The target is the head-tail adaptor protein from Falsirhodobacter.

Target sequence: MRMNRPLTLETPMDLPDGMGGVRRQWRALGRLWGDVSAGTVREVSGVYRVSVRVRVRAVPEGSASRPMRGQRLRDGTRAFRIRAVTDEGENLICHAEEET

Starting minibinder sequence: DEKLSEDEAYKKLSKAIYYGDNDMIAKLFLDNADKMPKIIERLSKKEAAFFKEALMIMAEFEGIYGPKYEKVIAAAQAKINQ

Here is the predicted structure of the unmutated complex.
């Protein structure tokens, strides 16, 4: 299967909001080629969730562009929050939920 | 320390783009900045778009700025627009 969709890997950053709290921001870590699966829709307590698998080429451990749980993959306006990453030989599988 | 030829730098860049090796993309820019506009002309539009975005992301991390960087970004954008 061909990984031909460019995606941006982002990491969450909690920055002070100037009011004693924090605001979540996302910082880009790198650009990756990926293959985004068709989403699987489910309903949990009246809220729809979309599970997506995103396959990317494995980058070396320690690389800033290697996906990790808690990070996000972005395709334009679509964003995929990574819940788990598994190895698949020369590829990584990012088990994600699409953000709405 | 031997400098890469334009052809050697192109081959390494194309490979780094293929694998999404953002660290290597930044390194190749830093080591070959003067040759990079010519190397970019050899990329496909899709490769140039990937390269541009990857380098912009890495430049923020690495503190890369200045006229050579700006020229390379412009060359990548020009390739994308062909």
């Amino acid at each position: 299967m061909r990984m031909n969709r460019p995606l941006t890997l982002e990491t969450p950053m909690d920055l002070p909001d100037g009011m004693g709290g924090v605001r979540r921001q996302w910082r880009a870590l790198g650009r990756l080629w990926g293959d985004v699966s068709a989403g699987t829709v489910r309903e949990v307590s009246g809220v729809y969730r979309v599970s997506v698998r995103v396959r990317v080429r494995a980058v070396p451990e320690g690389s800033a562009s290697r996906p990790m749980r808690g990070q996000r993959l972005r395709d334009g306006t679509r964003a995929f929050r990574i819940r788990a990453v598994t190895d698949e030989g020369e590829n990584l599988i990012c088990h994600a939920e699409e953000e709405t | 320390d031997e400098k890469l030829s334009e052809d050697e730098a192109y081959k390494k860049l194309s490979k780094a783009i293929y694998y999404g090796d953002n660290d290597m993309i930044a390194k190749l820019f830093l080591d070959n900045a003067d040759k990079m506009p010519k190397i970019i002309e050899r990329l496909s539009k899709k490769e140039a778009a990937f390269f541009k975005e990857a380098l912009m992301i890495m430049a923020e991390f690495e503190g890369i700025y200045g006229p050579k960087y700006e020229k390379v970004i412009a060359a990548a954008q020009a390739k994308i627009n062909q």

Every structure and binding outcome described here comes from prediction rather than measurement.

The first candidate, p.Phe50Tyr, is expected to weaken the complex greatly relative to the starting design. In that design, Phe50 of the binder's third helix lies against target Arg31, Leu32 and Trp33. Tyrosine adds only a hydroxyl, yet the candidate cannot be placed reliably on the target, which suggests that the site accommodates a polar ring tip poorly. The starting design remains the template, meaning the best design so far and the one from which the next candidate is made.

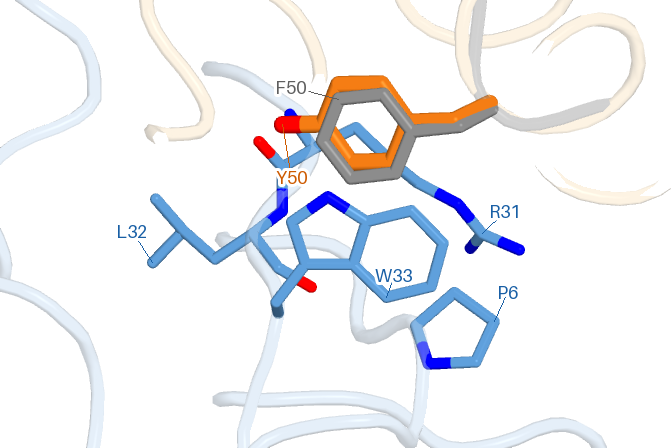
The p.Phe50Tyr replacement laid onto the template's pose near target Arg31, Leu32 and Trp33, with the old side chain in gray, the new one in orange and target residues in blue. In every panel, a dashed line is a polar contact in that particular model; the text counts only contacts that most of the models share.

Combining p.Gly20Ser with p.Tyr65Ser likely makes a tighter binder than the template. Gly20, in a binder loop, only grazes the target, whereas Ser20 rests on target Leu32 and hydrogen-bonds to the backbone of Trp33. Binder position 65, also in a loop, makes no lasting contact as either residue. The new hydrogen bond is a plausible explanation, although the two effects are not separated. Both replacements enter the template.

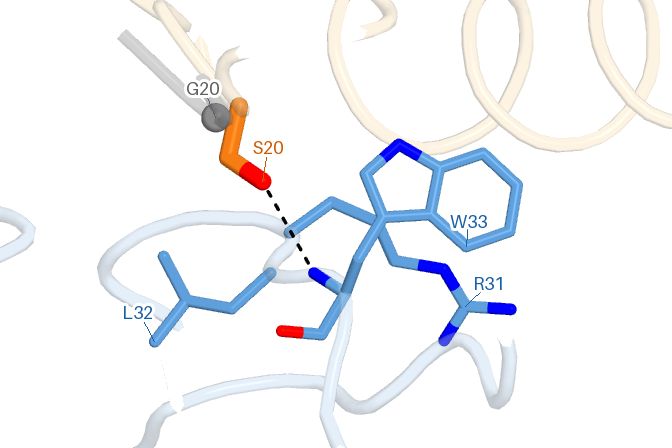
The p.Gly20Ser replacement beside target Arg31, Leu32 and Trp33.

With p.Ser20Gly and p.Asn22Ser together, the candidate is likely a much poorer binder than the template. Glycine removes the side chain that meets target Leu32 and Trp33. Serine shortens binder Asn22, a second-helix residue that lies against target Gly30 and Arg31 and hydrogen-bonds to the Arg31 backbone. No dependable bound arrangement emerges, perhaps because two neighboring polar anchors are disturbed at once. Neither replacement is kept.

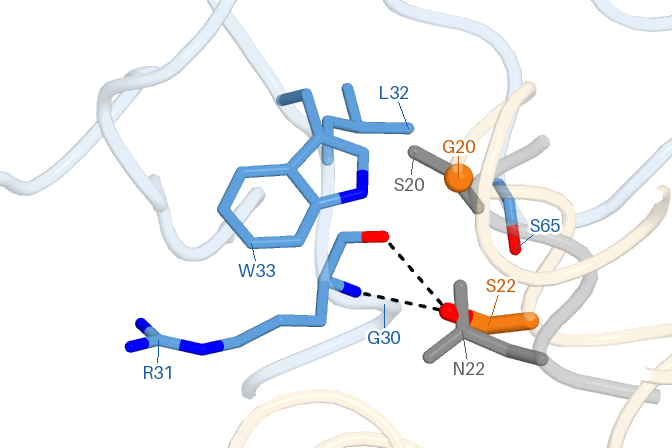
The p.Ser20Gly and p.Asn22Ser replacements with target Gly30, Arg31, Leu32, Trp33 and Ser65.

Modelled against the target, p.Ala54Gln gives a large loss in affinity. Ala54, on the third helix, only brushes target Arg31, while glutamine reaches that residue's backbone with a hydrogen bond. Binder Asn22 meanwhile gains a hydrogen bond to target Ser65 but loses its packing on Gly30 and Arg31. The longer side chain appears to crowd a close-fitting region, at a cost the new bonds do not repay. Alanine is retained.

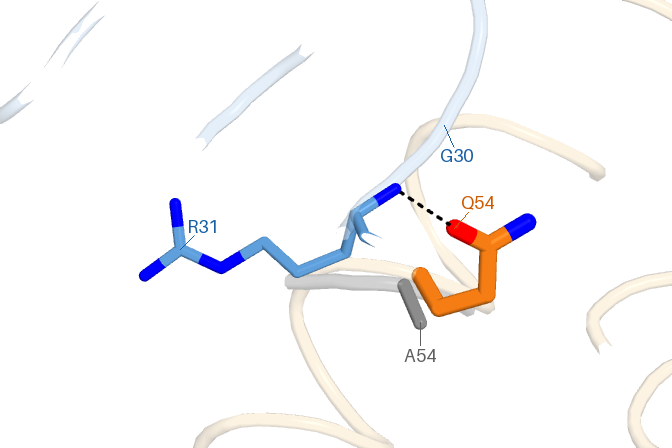
The p.Ala54Gln replacement beside target Gly30 and Arg31.

The replacement p.Phe61Leu is expected to strengthen the complex. At this third-helix position, leucine touches the same target residues as phenylalanine, Arg27 and Leu29, and elsewhere binder Asn22 gains contact with target Ser65. Since the local partners are unchanged, the contacts explain little, though a somewhat smaller side chain may settle more easily against the target strand. Leu61 is carried forward.

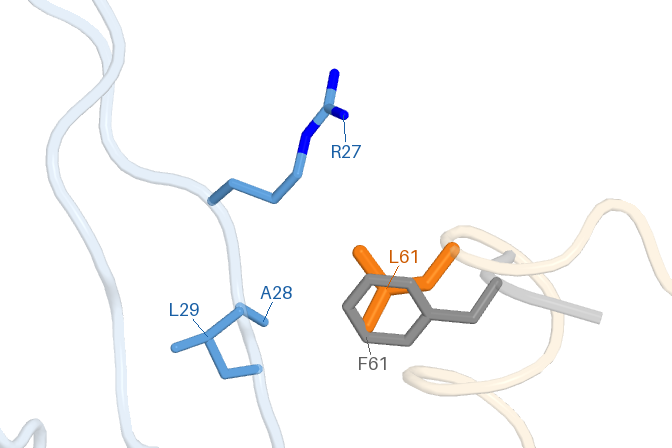
The p.Phe61Leu replacement with target Arg27, Ala28 and Leu29.

Introduced into this updated template, p.Phe50Tyr likely makes the binder far looser. Tyrosine preserves the ring's contacts with target Arg31, Leu32 and Trp33 and adds a hydrogen bond to the Arg31 backbone, while binder Asn22 loses touch with target Ser65. A hydroxyl must shed water to enter an interface, and here that penalty, or a small displacement of the ring, may outweigh the bond it forms. Phe50 stays.

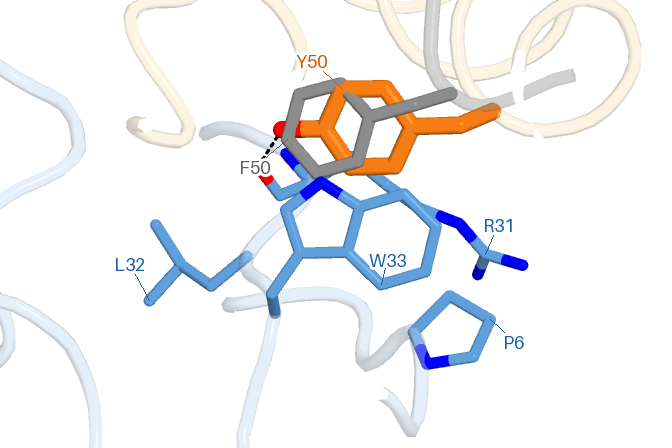
The p.Phe50Tyr replacement among target Pro6, Arg31, Leu32 and Trp33.

The candidate carrying p.Ser20Val is likely a much poorer binder than the template. There, Ser20 contacts target Leu32, hydrogen-bonds to the Trp33 backbone, and bonds through its own backbone to target Ser65. Valine keeps none of these and merely skims Arg31. Binder Tyr19 picks up a contact with target Arg57, while binder Asn22 loses its contact with target Ser65. A branched side chain with no hydroxyl seems ill suited to this loop, and serine is retained.

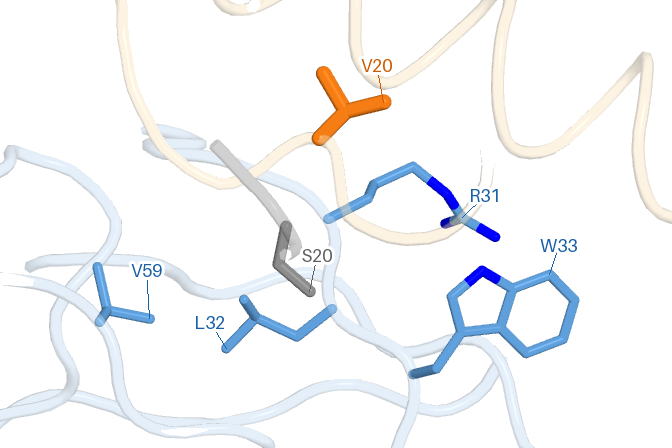
The p.Ser20Val replacement with target Arg31, Leu32, Trp33 and Val59.

For p.Tyr18Pro, the predicted result is a large loss in affinity. Tyr18, on the first helix, leans on target Arg57 and hydrogen-bonds to it through the binder backbone. Proline removes the aromatic ring and constrains the main chain, so it could disrupt both interactions, but the candidate's position on the target is too uncertain to confirm this. The template is unchanged.

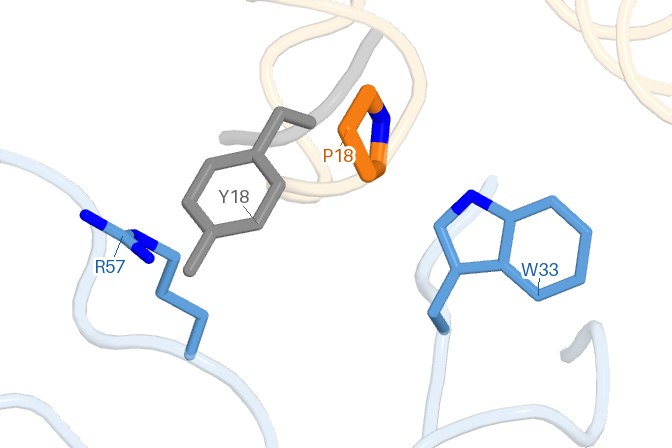
The p.Tyr18Pro replacement near target Trp33 and Arg57.

The replacement p.Glu53Asp is expected to leave the strength of the complex about the same. Both acidic residues lie against target Arg31 from the third helix, and the shorter aspartate also forms a salt bridge with it. Charge pairs that compete with water often yield little net benefit, which may be the case here. The template keeps Glu53.

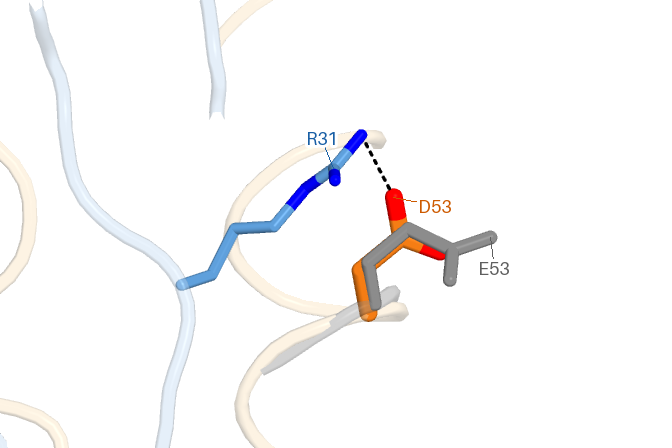
The p.Glu53Asp replacement beside target Arg31.

Relative to the template, p.Leu61His likely makes the binder neither tighter nor looser. Histidine gives up leucine's contact with target Leu29, stays against Arg27, and hydrogen-bonds to both Arg27 and the backbone of Ala28. Polar bonding apparently compensates for the lost hydrophobic contact, so this position seems to accept either chemistry in a medium-sized side chain. Leu61 remains in place.

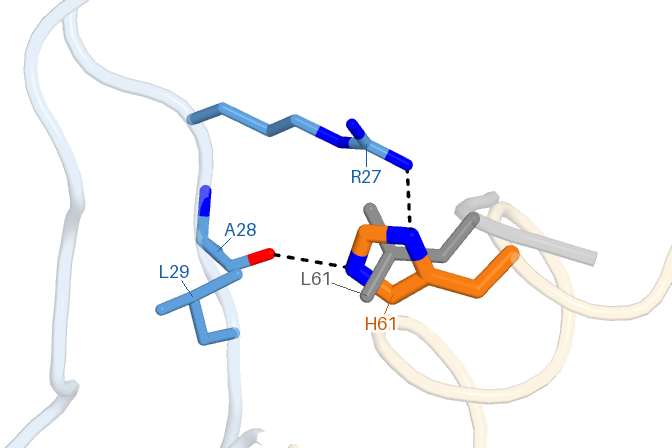
The p.Leu61His replacement with target Arg27, Ala28 and Leu29.

With both p.Tyr18Trp and p.Phe50Ile, the candidate is likely a far poorer binder than the template. The first replacement enlarges the ring that meets target Arg57, and the second puts a branched aliphatic group where a flat ring covers target Arg31, Leu32 and Trp33. No trustworthy placement on the target results. Either change of shape could be responsible, and neither is adopted.

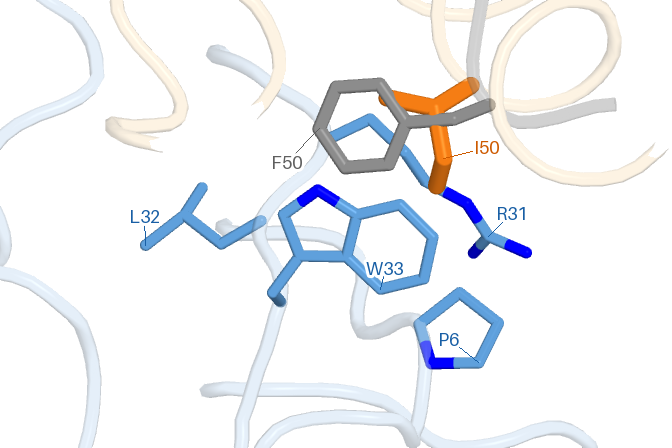
The p.Phe50Ile replacement among target Pro6, Arg31, Leu32 and Trp33.

Candidate p.Ser20Tyr shows a large loss in computed affinity. Tyrosine spreads across target Leu32, Trp33, Arg57, Val59 and Ser65 and hydrogen-bonds to the Arg57 backbone, while binder Tyr18 gains contact with target Met1. However, serine's bond to the Trp33 backbone disappears, as does the contact between binder Asn22 and target Ser65. As with valine, added bulk seems to spoil a precise fit, and touching more of the target does not compensate. Ser20 is kept.

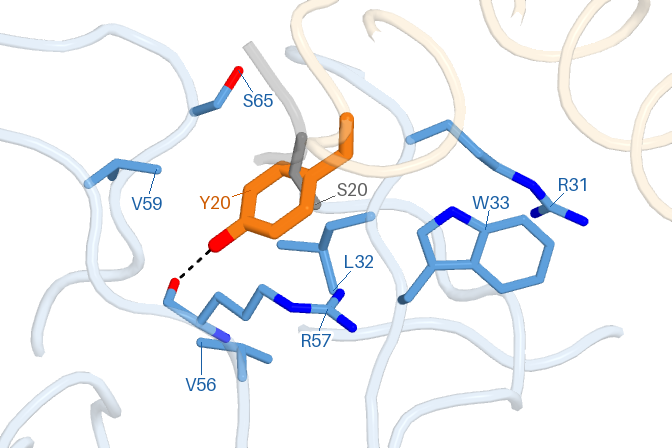
The p.Ser20Tyr replacement with target Leu32, Trp33, Arg57, Val59 and Ser65.

The replacement p.Ile39Ala is expected to strengthen the complex. Position 39 lies on the binder's second helix, and neither isoleucine nor alanine has a persistent contact with the target, so the contacts do not account for the gain. An indirect effect on how the binder's helices form or sit together is conceivable, given alanine's small size and preference for helices. Ala39 joins the template.

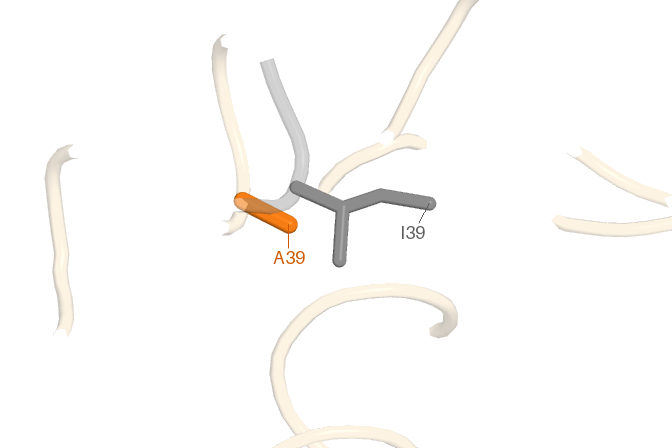
The p.Ile39Ala replacement, with no target residue near enough to be drawn.

Together, p.Ser20Ala and p.Lys46Gly likely make the binder looser than the new template. Ala20 still meets target Leu32 but lacks the hydroxyl to bond with the Trp33 backbone. Lys46, on the third helix, hydrogen-bonds to the backbone of target Asn4 and lies along Trp33, whereas glycine retains only a glancing contact with Trp33. Binder Tyr18 also loses a hydrogen bond to target Arg57. Any of these losses may contribute, and both replacements are set aside.

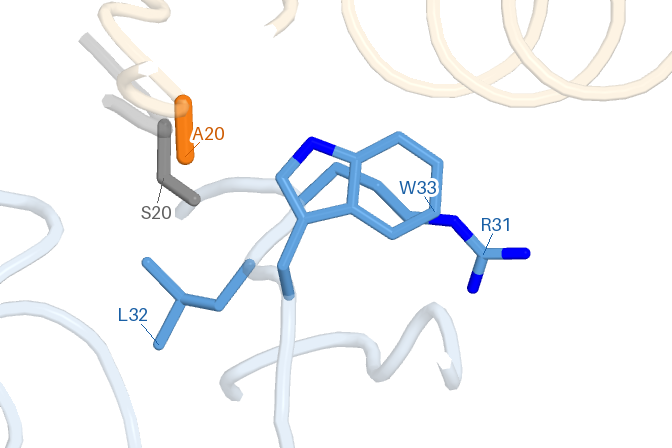
The p.Ser20Ala replacement beside target Arg31, Leu32 and Trp33.

The candidate bearing p.Glu60Trp is likely a much poorer binder than the template. Glu60, on the third helix, does not engage the target consistently, and the tryptophan variant has no well-defined binding position, so the contacts leave the result unexplained. A bulky ring might obstruct the approach to the target, or the lost negative charge might matter at a distance. Glu60 is retained.

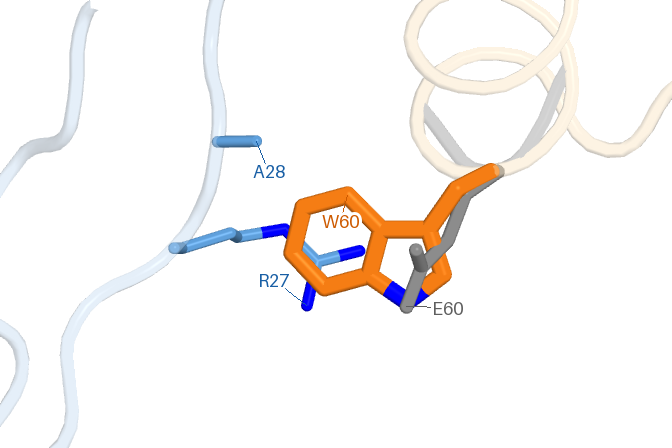
The p.Glu60Trp replacement laid onto the template's pose near target Arg27 and Ala28.

Pairing p.Ser20Ala with p.Met56Glu gives a predicted loss in affinity. Alanine again keeps the contact with target Leu32 and forfeits the hydrogen bond to the Trp33 backbone. Position 56, on the third helix, has no stable target partner before or after, although binder Glu53 gains a salt bridge with target Arg31. The decline of both Ala20 candidates is consistent with a role for the serine hydroxyl, but neither tests it alone. The template stands.

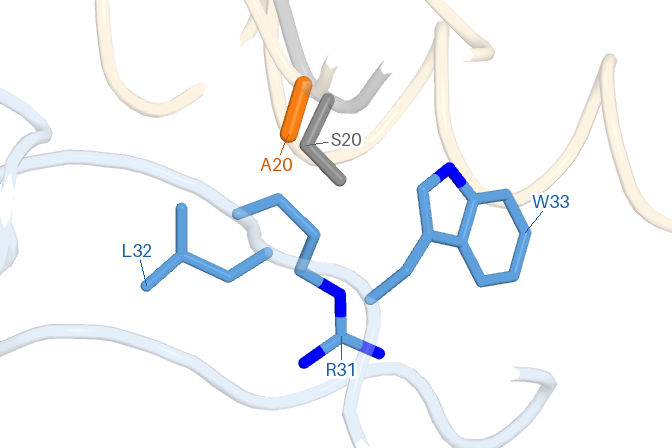
The p.Ser20Ala replacement with target Arg31, Leu32 and Trp33.

The best design overall carries p.Gly20Ser, p.Ile39Ala, p.Phe61Leu and p.Tyr65Ser. It is predicted to bind far better than the starting design, and its interface is modelled with confidence.

Final sequence: DEKLSEDEAYKKLSKAIYYSDNDMIAKLFLDNADKMPKAIERLSKKEAAFFKEALMIMAELEGISGPKYEKVIAAAQAKINQ

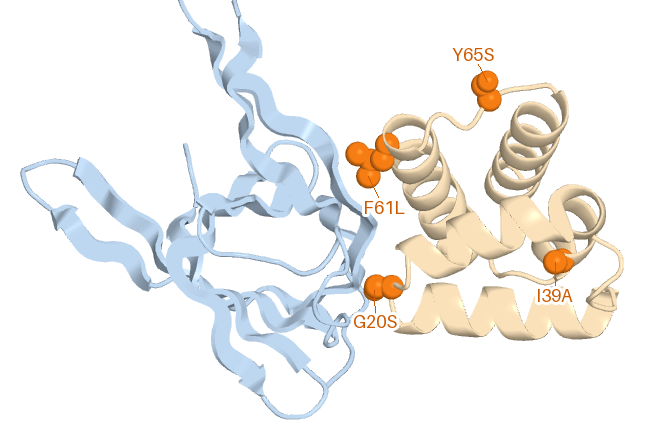
The whole final complex, with the target in pale blue, the binder in pale orange and the side chains that differ from the start as orange spheres.

For this target, the predictions favor a binder that covers the strand from Arg27 to Trp33, hydrogen-bonds to its backbone, and also engages Arg57. On the binder, Ile17 and Tyr18 bond through their main chain to target Trp33 and Arg57 respectively, and Tyr18 and Tyr19 both lie against Arg57. Compact polar side chains are favored just beyond them, with Ser20 bonding to the backbone of target Trp33 and Asn22 to that of Arg31.

The binder's third helix supplies much of the packing. The predictions favor phenylalanine at position 50 over target Arg31, Leu32 and Trp33, a small alanine at 54, and a medium-sized leucine or histidine at 61, while either acidic residue serves at 53. Binder Lys46 reaches target Asn4 and Trp33, and binder Ile57 covers target Ala28 to Gly30, although neither is varied on its own.

The predictions disfavor valine or tyrosine at binder position 20, a ring hydroxyl at 50, glutamine at 54, proline at 18 and tryptophan at 60. More generally, they favor preserving the close fit along the target strand over adding contacts or hydrogen bonds at its expense, and they indicate that positions with no direct contact, such as 39, can still influence binding.